The target was a DUF861 domain-containing protein from Aquitalea.

Target sequence: MAAITHFSQSVMPVADQPRADRLLAGNPQRHTWTHYETADEALSCGIWACEPGAWRIHFAADKHEFFCVIEGLVRLHDEAGKVVEVQAGEAAVIPAGFVGVFEVVQAVRKYFVVCQTSAAQTA

Starting binder sequence: RISLDKFFDALKKVVKEEGRSLLTIEELESFMEGFPEIVKASSPEEQQRQFEAFMAEVKEFLKAQR

Predicted structure:
Amino acid sequence: MAAITHFSQSVMPVADQPRADRLLAGNPQRHTWTHYETADEALSCGIWACEPGAWRIHFAADKHEFFCVIEGLVRLHDEAGKVVEVQAGEAAVIPAGFVGVFEVVQAVRKYFVVCQTSAAQTA
Amino acid sequence: RISLDKFFDALKKVVKEEGRSLLTIEELESFMEGFPEIVKASSPEEQQRQFEAFMAEVKEFLKAQR
């Protein structure tokens, strides 16, 4: 039976840190509340929180992420040196294949939706 | 050709050579300001020169922080 998932529901967060080989600044603790995920894992949604820090990101060729910042400040640096700043109330998409740096300037909480396009086709 | 990955690999190497494991957020932000100018260089040869000059500046800055 299909049901609406409200993110006020209690879920156990997963705590982690950026991989040491990708970490550039800080030592940020990250928490992920995954509120909704399809059985094939093609779509994953929730809330993410992170302390100030910065690390390299390499998105897979089929991974896209929409996010909307609830509080805090992030900057995304791309291969051309362009910087996109996303503050509370703003949203952005990190596209598949993105290579760059994810920088948390001020401790962040964000809604996220991650889409994995090839996972839906693998079945 | 100076990719973002090459830039950060070099940056981490210089940081380690100067006895550190990580940058502060302020240091990283300052160093990231240099990358667009390197990428925009008009030739591969000029890009390489700017890259090497930039990394030498980073090394001198970090030495001053010891």
């Amino acid at each position: 039976m299909a049901a609406i998932t409200h993110f006020s529901q209690s879920v156990m967060p997963v705590a982690d840190q950026p991989r040491a080989d990708r970490l550039l600044a800080g030592n940020p603790q990250r928490h992920t509340w995954t509120h909704y995920e399809t059985a094939d894992e093609a779509l994953s949604c929730g809330i993410w929180a992170c302390e100030p820090g910065a690390w390299r990101i390499h998105f897979a060729a089929d991974k896209h992420e929409f996010f909307c910042v609830i509080e805090g400040l992030v900057r995304l640096h791309d291969e051309a040196g362009k910087v996109v700043e996303v503050q509370a109330g703003e949203a952005a998409v990190i596209p598949a294949g993105f290579v760059g740096v994810f920088e948390v300037v001020q401790a962040v909480r964000k809604y996220f939706v991650v889409c994995q396009t090839s996972a839906a086709q693998t079945a | 050709r100076i990719s973002l990955d090459k830039f950060f690999d070099a940056l981490k190497k210089v940081v380690k050579e100067e006895g550190r494991s990580l940058l502060t957020i302020e240091e990283l932000e300052s160093f990231m300001e240099g990358f667009p100018e390197i990428v925009k260089a008009s030739s591969p040869e000029e890009q390489q020169r700017q890259f090497e000059a930039f990394m030498a500046e980073v090394k001198e800055f970090l030495k001053a922080q010891r």

All structures and outcomes here were computed rather than measured, with each effect judged by comparing predicted interfaces.

The first mutant carried K12M in the binder's first helix, and the calculation favored it over the starting design. The lysine had hydrogen-bonded to the backbone of target A20 and L23 while lying against target L24. Methionine gave up the hydrogen bonding but kept the L24 contact, and binder D5 gained a salt bridge to target R56. An uncharged chain may have suited the leucine better, although the new salt bridge could also have contributed. This mutant became the current lead.

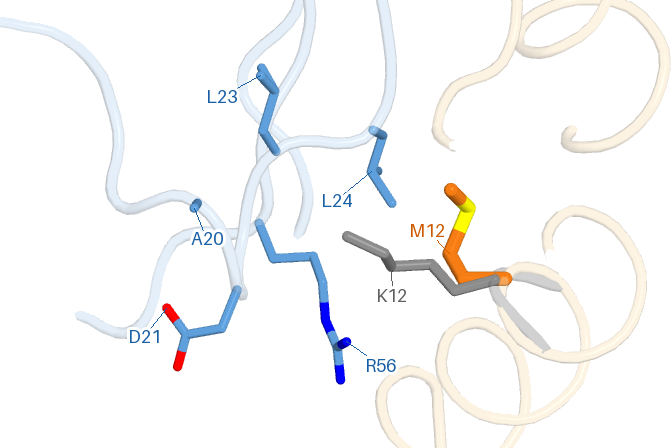
K12M is shown near target A20, L23, L24 and R56, with the old side chain gray, the new one orange and target residues blue. Only one of the repeated predictions is pictured each time, with dashes for its possible hydrogen bonds; the text follows the consensus of the predictions, so the two can differ.

F8M, L23E and F35Y, made together, were strongly disfavored. In the lead, binder F8 touched target L24, R56 and V101, binder L23 made a backbone hydrogen bond with target L24, and binder F35 rested on target E79 and G81. The mutant could not be placed reliably on the target, so there were no new contacts to interpret and no way to assign blame.

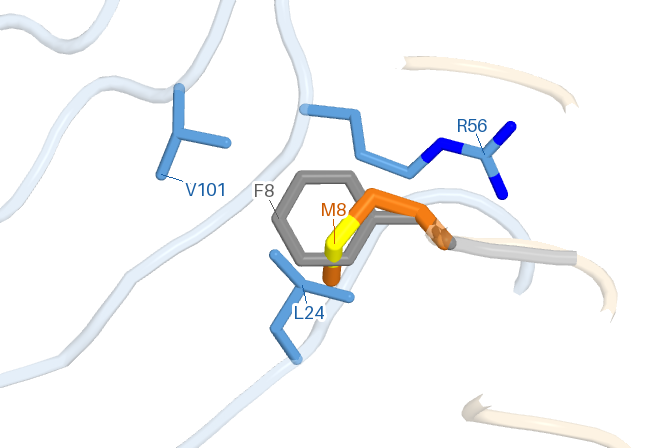
F8M is shown beside target L24, R56 and V101, with the mutant laid onto the earlier design's pose.

L28F, in the second helix, was favored by the calculation. Leucine had reached only target L24 and A25. Phenylalanine kept L24, lost A25 and extended to target A54, H77, V101 and E103. The broad ring probably covered strand surface that the smaller leucine had left open. The mutation joined K12M in the current lead.

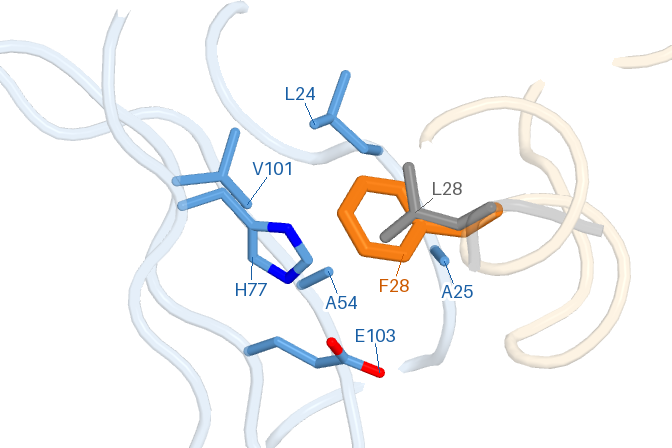
L28F is shown among target L24, A25, A54, H77, V101 and E103.

The calculation heavily disfavored the combination of D5R, D9E and L22E. Binder D5 had formed a salt bridge and a backbone hydrogen bond with target R56, and a hydrogen bond with target H58. Arginine lost these and made a backbone hydrogen bond to target E79 instead. Binder E9 preserved the salt bridge that D9 had made with R56, while binder E22 traded target L24 for A25 and G26, still touching target L23. Putting a positive charge near R56 was a plausible cause, but it was not tested alone.

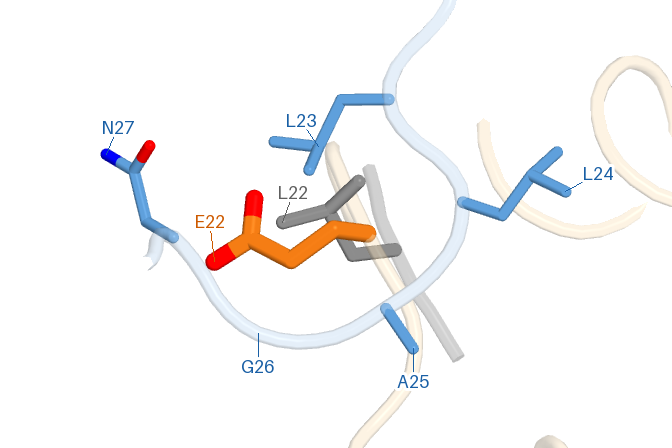
L22E is shown beside target L23, L24, A25, G26 and N27.

F8L, in the first helix, was strongly favored. Leucine kept the phenylalanine's contacts with target L24 and R56 but no longer reached V101, and binder L23 gained a backbone hydrogen bond to target G26. A smaller hydrophobic side chain may have let the binder settle more closely against the target's loop. The current lead now carried K12M, L28F and F8L.

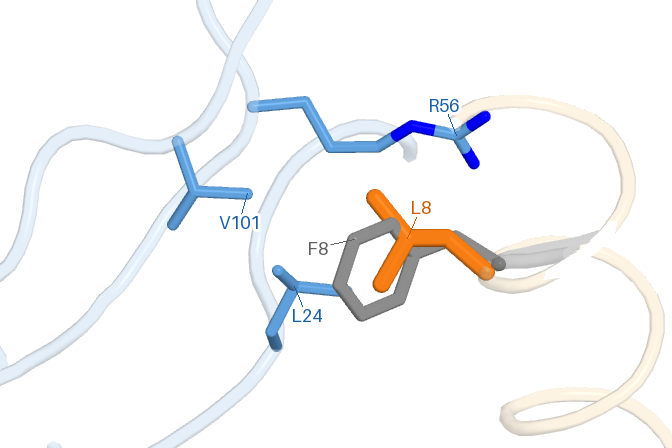
F8L is shown with target L24, R56 and V101.

At the same position, L8S was disfavored by a wide margin. Serine still touched target L24 and hydrogen-bonded to target R56, where leucine had made a nonpolar contact. Binder L4 and L23 also picked up contacts. These gains apparently could not replace the hydrophobic bulk of leucine between L24 and the long arginine side chain.

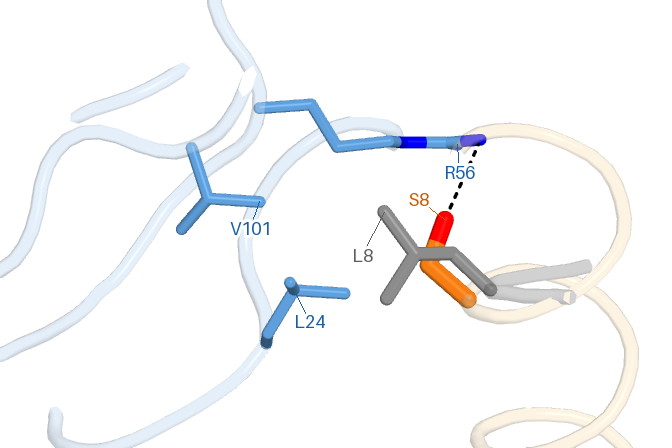
L8S is shown next to target L24, R56 and V101.

I25T, in the second helix, was neither favored nor disfavored. Isoleucine had lain against target G26, P52 and G53, whereas threonine retained only P52. Binder F28 also lost touch with target H77 and binder E29 no longer pressed against target E103, while binder L23 gained target A25. The isoleucine's extra contacts seemed to count for little, and the lead stayed as it was.

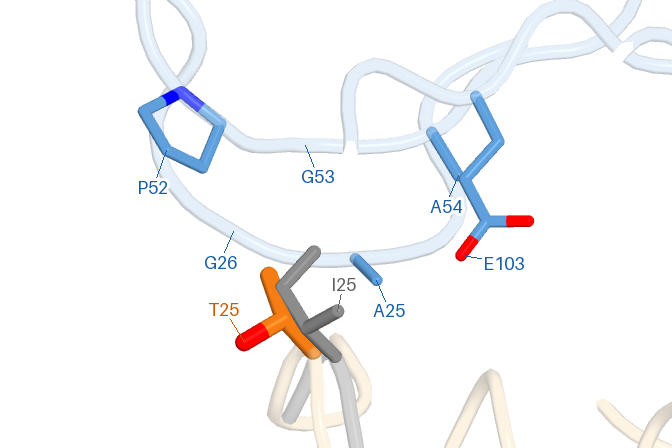
I25T is shown near target A25, G26, P52, G53, A54 and E103.

The calculation disfavored E29Y. The binder's glutamate had formed a salt bridge with target R75, while also lying against the like-charged target E103. Tyrosine removed that possible repulsion and rested on R75, but it could not supply a negative charge. The salt bridge was probably worth more than the nearby acid cost.

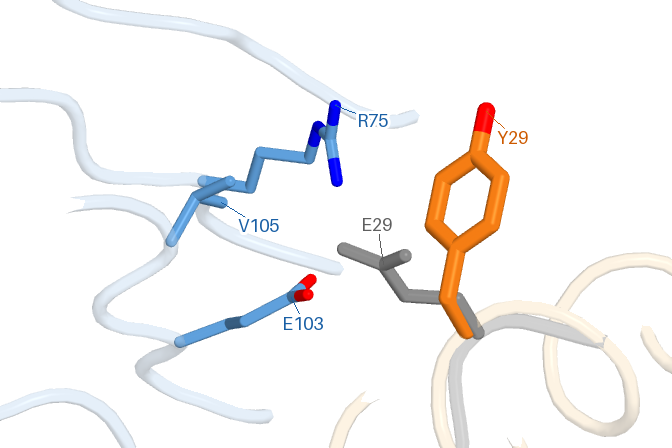
E29Y is shown with target R75, E103 and V105.

D5E, which lengthened an acidic side chain in the first helix by one carbon, was also disfavored. Glutamate maintained the salt bridge to target R56, but the backbone hydrogen bond to that residue disappeared. Charge alone was evidently not enough, and the shorter aspartate may have allowed a spacing at which both interactions could form.

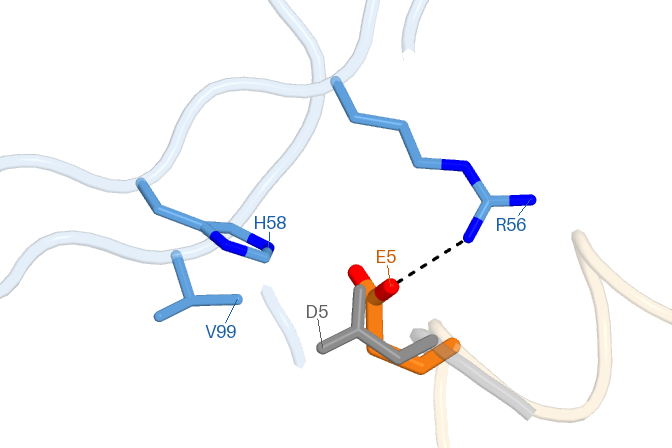
D5E is shown beside target R56, H58 and V99.

A mutant combining R1W, L4N and D9P was strongly disfavored. Binder R1 had made no lasting contact, L4 had rested on target E79 and G100, and D9 had paired with target R56. The prediction gave no dependable placement for this mutant. Losing a hydrophobic contact, losing a salt bridge and putting proline inside a helix were all possible causes, and the result could not separate them.

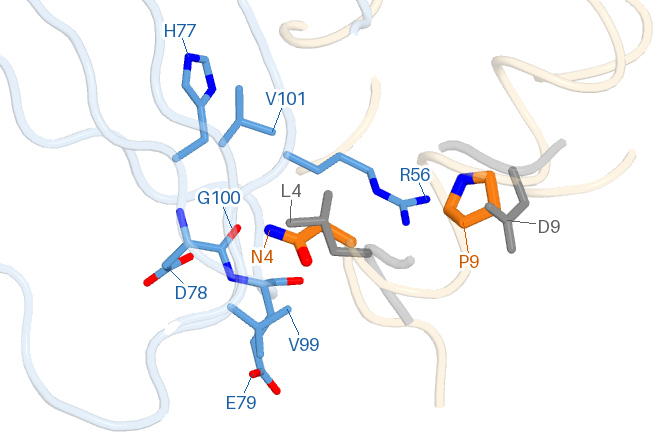
L4N and D9P are shown with target R56, H77, E79, G100 and V101.

D5P was disfavored by the calculation. Proline kept the backbone hydrogen bond to target R56 but could not form the salt bridge, and binder L23 lost its backbone hydrogen bond to target G26. This complemented D5E, which had kept the salt bridge and lost the bond to R56 through the backbone. Together they suggested that aspartate suited the site because it provided both, though proline's rigidity may also have mattered.

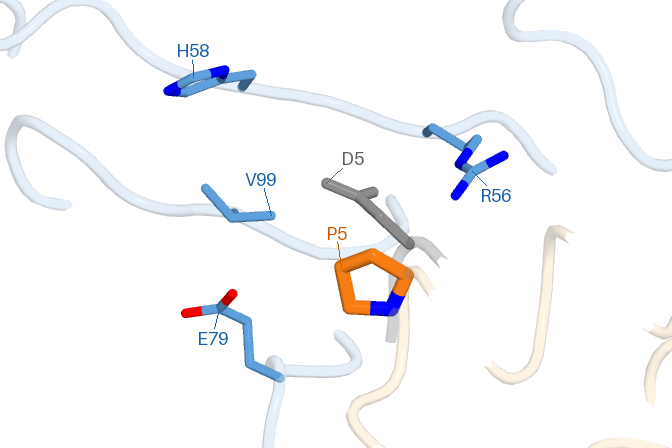
D5P is shown near target R56, H58, E79 and V99.

The calculation strongly disfavored L8Q. Glutamine touched target L24 and R56 just as leucine had, and added a hydrogen bond to R56, so the contacts alone did not explain the drop. Since serine had fared similarly, polarity was the likely problem. A polar group sheds water when it enters an interface, and a new hydrogen bond need not repay that cost.

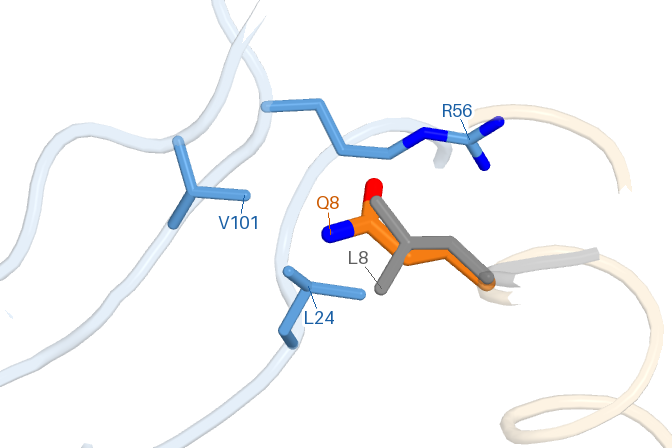
L8Q is shown with target L24, R56 and V101.

L4A, near the start of the first helix, was disfavored. Alanine stayed against target E79 and made a backbone hydrogen bond with it, but lost the leucine's contact with target G100. Binder D5 came close to the like-charged E79, and binder M32, F35 and P36 lost contacts with target H77, E79 and G81, respectively. The leucine's bulk seemed to help position both helices.

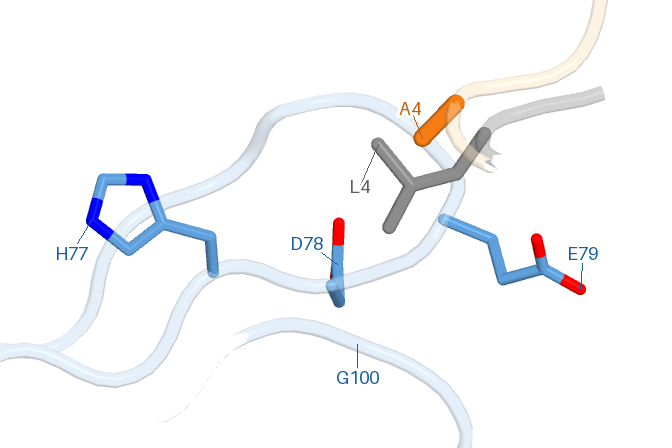
L4A is shown beside target H77, D78, E79 and G100.

L22V, I25M and F35Y were favored as a set. In the binder's loop, valine touched target L23 and L24 as leucine had. Methionine at position 25 kept target G53 and exchanged G26 and P52 for A25 and E103. Tyrosine preserved the phenylalanine's contacts with target E79 and G81 and added a hydrogen bond to the E79 backbone. Either that bond or the methionine's reach could have helped, but no mutation was isolated. All three entered the current lead, including F35Y, which had earlier been part of a strongly disfavored set.

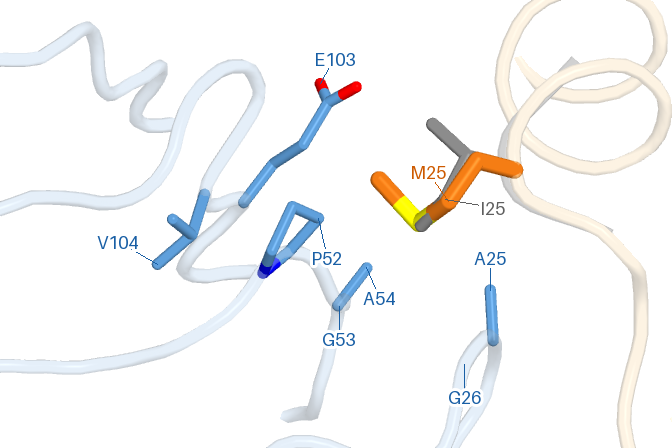
I25M is shown among target A25, G26, P52, G53 and E103.

L8F, which restored the starting residue, was disfavored. The ring regained target V101 while keeping L24 and R56, and binder L23 picked up target A25. As in the earlier comparison, the extra V101 contact did not make phenylalanine the preferred residue. Leucine's size and shape probably fitted this space better.

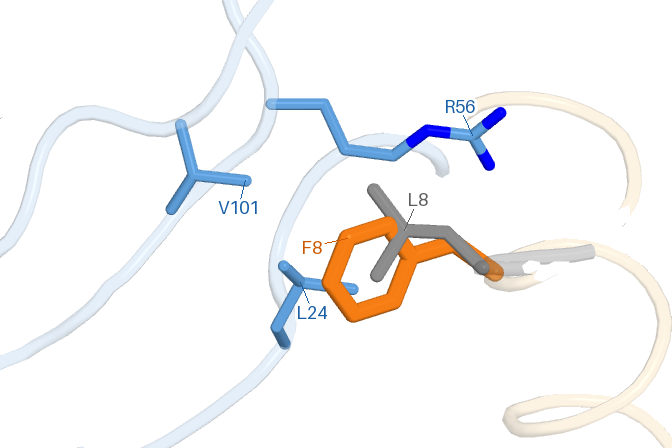
L8F is shown next to target L24, R56 and V101.

The calculation disfavored V22L, F28H and P36H in combination. Leucine at position 22 touched the same target residues as valine. Histidine at 28 kept target L24, A25, A54 and E103 but lost H77 and V101. Histidine at 36 stayed against target G81, as proline had, and hydrogen-bonded to its backbone, while binder Y35 lost G81 and binder E29 drew away from E103. The smaller, more polar ring at 28 was a reasonable suspect, though the other mutations could not be excluded.

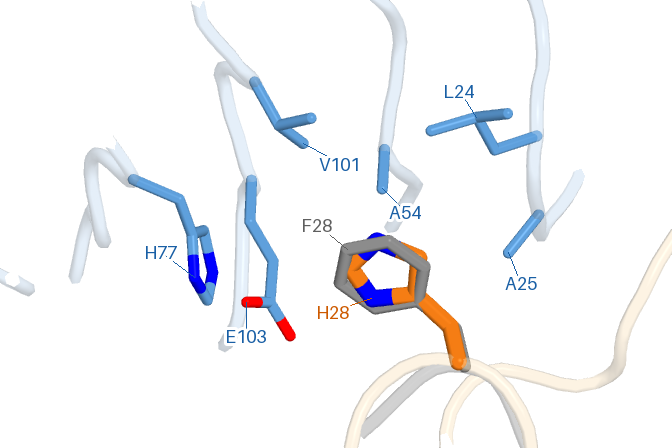
F28H is shown with target L24, A25, A54, H77, V101 and E103.

With E29D, the calculation showed no clear preference. Aspartate retained the salt bridge to target R75 and stayed near the like-charged E103, although it no longer lay against it. Read alongside E29Y, this suggested that position 29 depended on negative charge more than on length. The lead kept its glutamate.

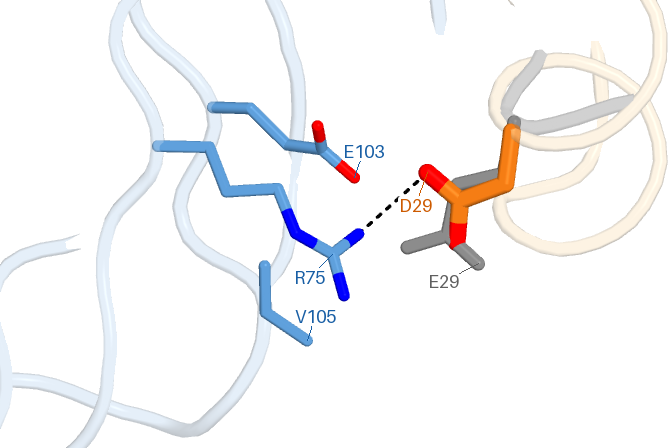
E29D is shown beside target R75, E103 and V105.

M32A likewise came out about level with the current lead. The binder's methionine had leaned on target H77 from the second helix, whereas alanine only grazed it. That contact apparently contributed little, despite lying within the interface. The mutation was not carried forward.

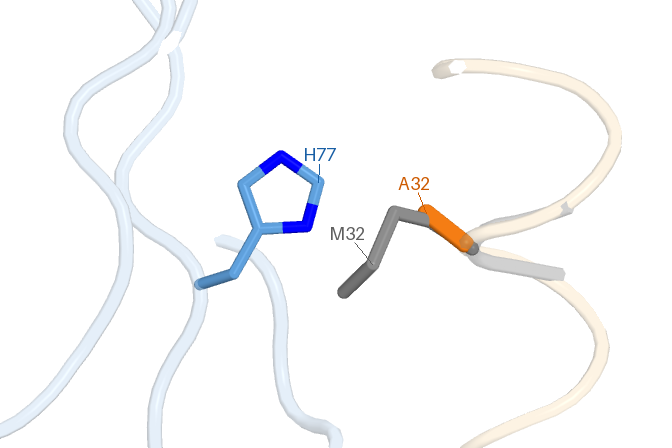
M32A is shown with target H77.

Y35N was heavily disfavored by the calculation. Tyrosine had covered target E79 and G81 and hydrogen-bonded to the E79 backbone, but asparagine made no persistent contact. Binder D5, F28 and P36 also lost their interactions with target H58, H77 and G81, respectively. Binder L4 gained contacts with H77 and E79, while D5 moved near the negative charge of E79. Asparagine was probably too short to reach this loop, and the binder appeared to shift without the ring's support.

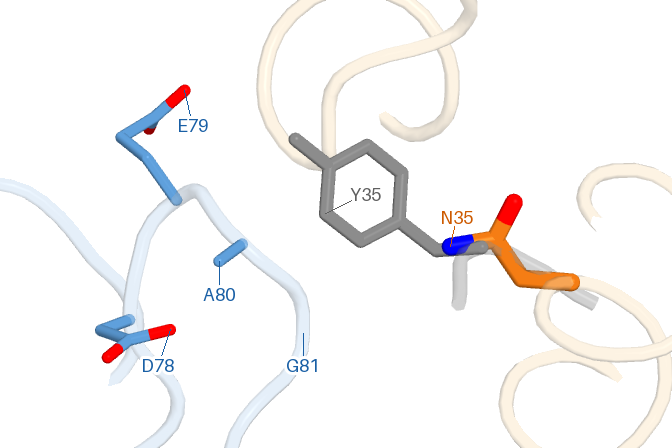
Y35N is shown near target D78, E79, A80 and G81.

The best design overall was therefore the lead carrying F8L, K12M, L22V, I25M, L28F and F35Y. The calculation strongly favored it over the starting design and predicted its interface with confidence.

Final binder sequence: RISLDKFLDALMKVVKEEGRSVLTMEEFESFMEGYPEIVKASSPEEQQRQFEAFMAEVKEFLKAQR

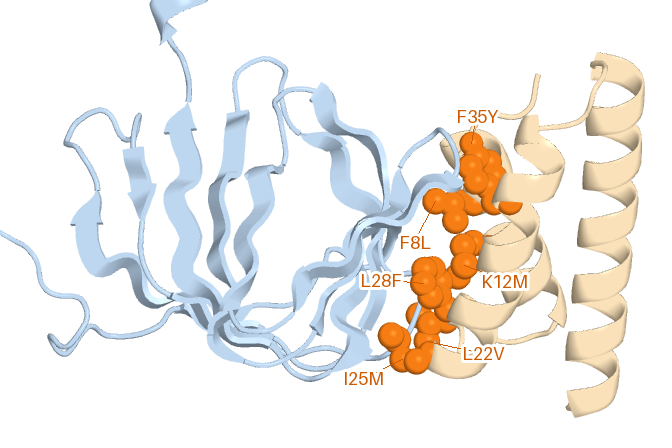
The whole final complex is shown with the target pale blue, the binder pale orange and the side chains that differ from the start as orange spheres.

For this target, the predictions favored a binder that surrounded target L24 with hydrophobic side chains of well-matched size. Binder position 8 was especially sensitive, with leucine preferred to phenylalanine and far preferred to serine or glutamine. Methionine was favored over lysine at 12, and phenylalanine over leucine at 28, where the ring stretched from L24 to target H77 and V101. At the target's E79 loop, the predictions favored leucine over alanine at binder position 4 and tyrosine over asparagine at 35. Tyrosine's advantage over phenylalanine remained untested in isolation, as did the value of binder V22 and M25.

The predictions also favored acids facing the target's two interface arginines. Target R56 was best matched by aspartate at binder position 5, with D9 supplying a further salt bridge that was never tested alone. Target R75 accepted either glutamate or aspartate at position 29. Binder positions 25 and 32 tolerated smaller residues. The changes to avoid, according to the predictions, were a polar side chain at 8 even when it added a hydrogen bond, a small one at 4 or 35, a longer acid or proline at 5, and loss of the negative charge at 29.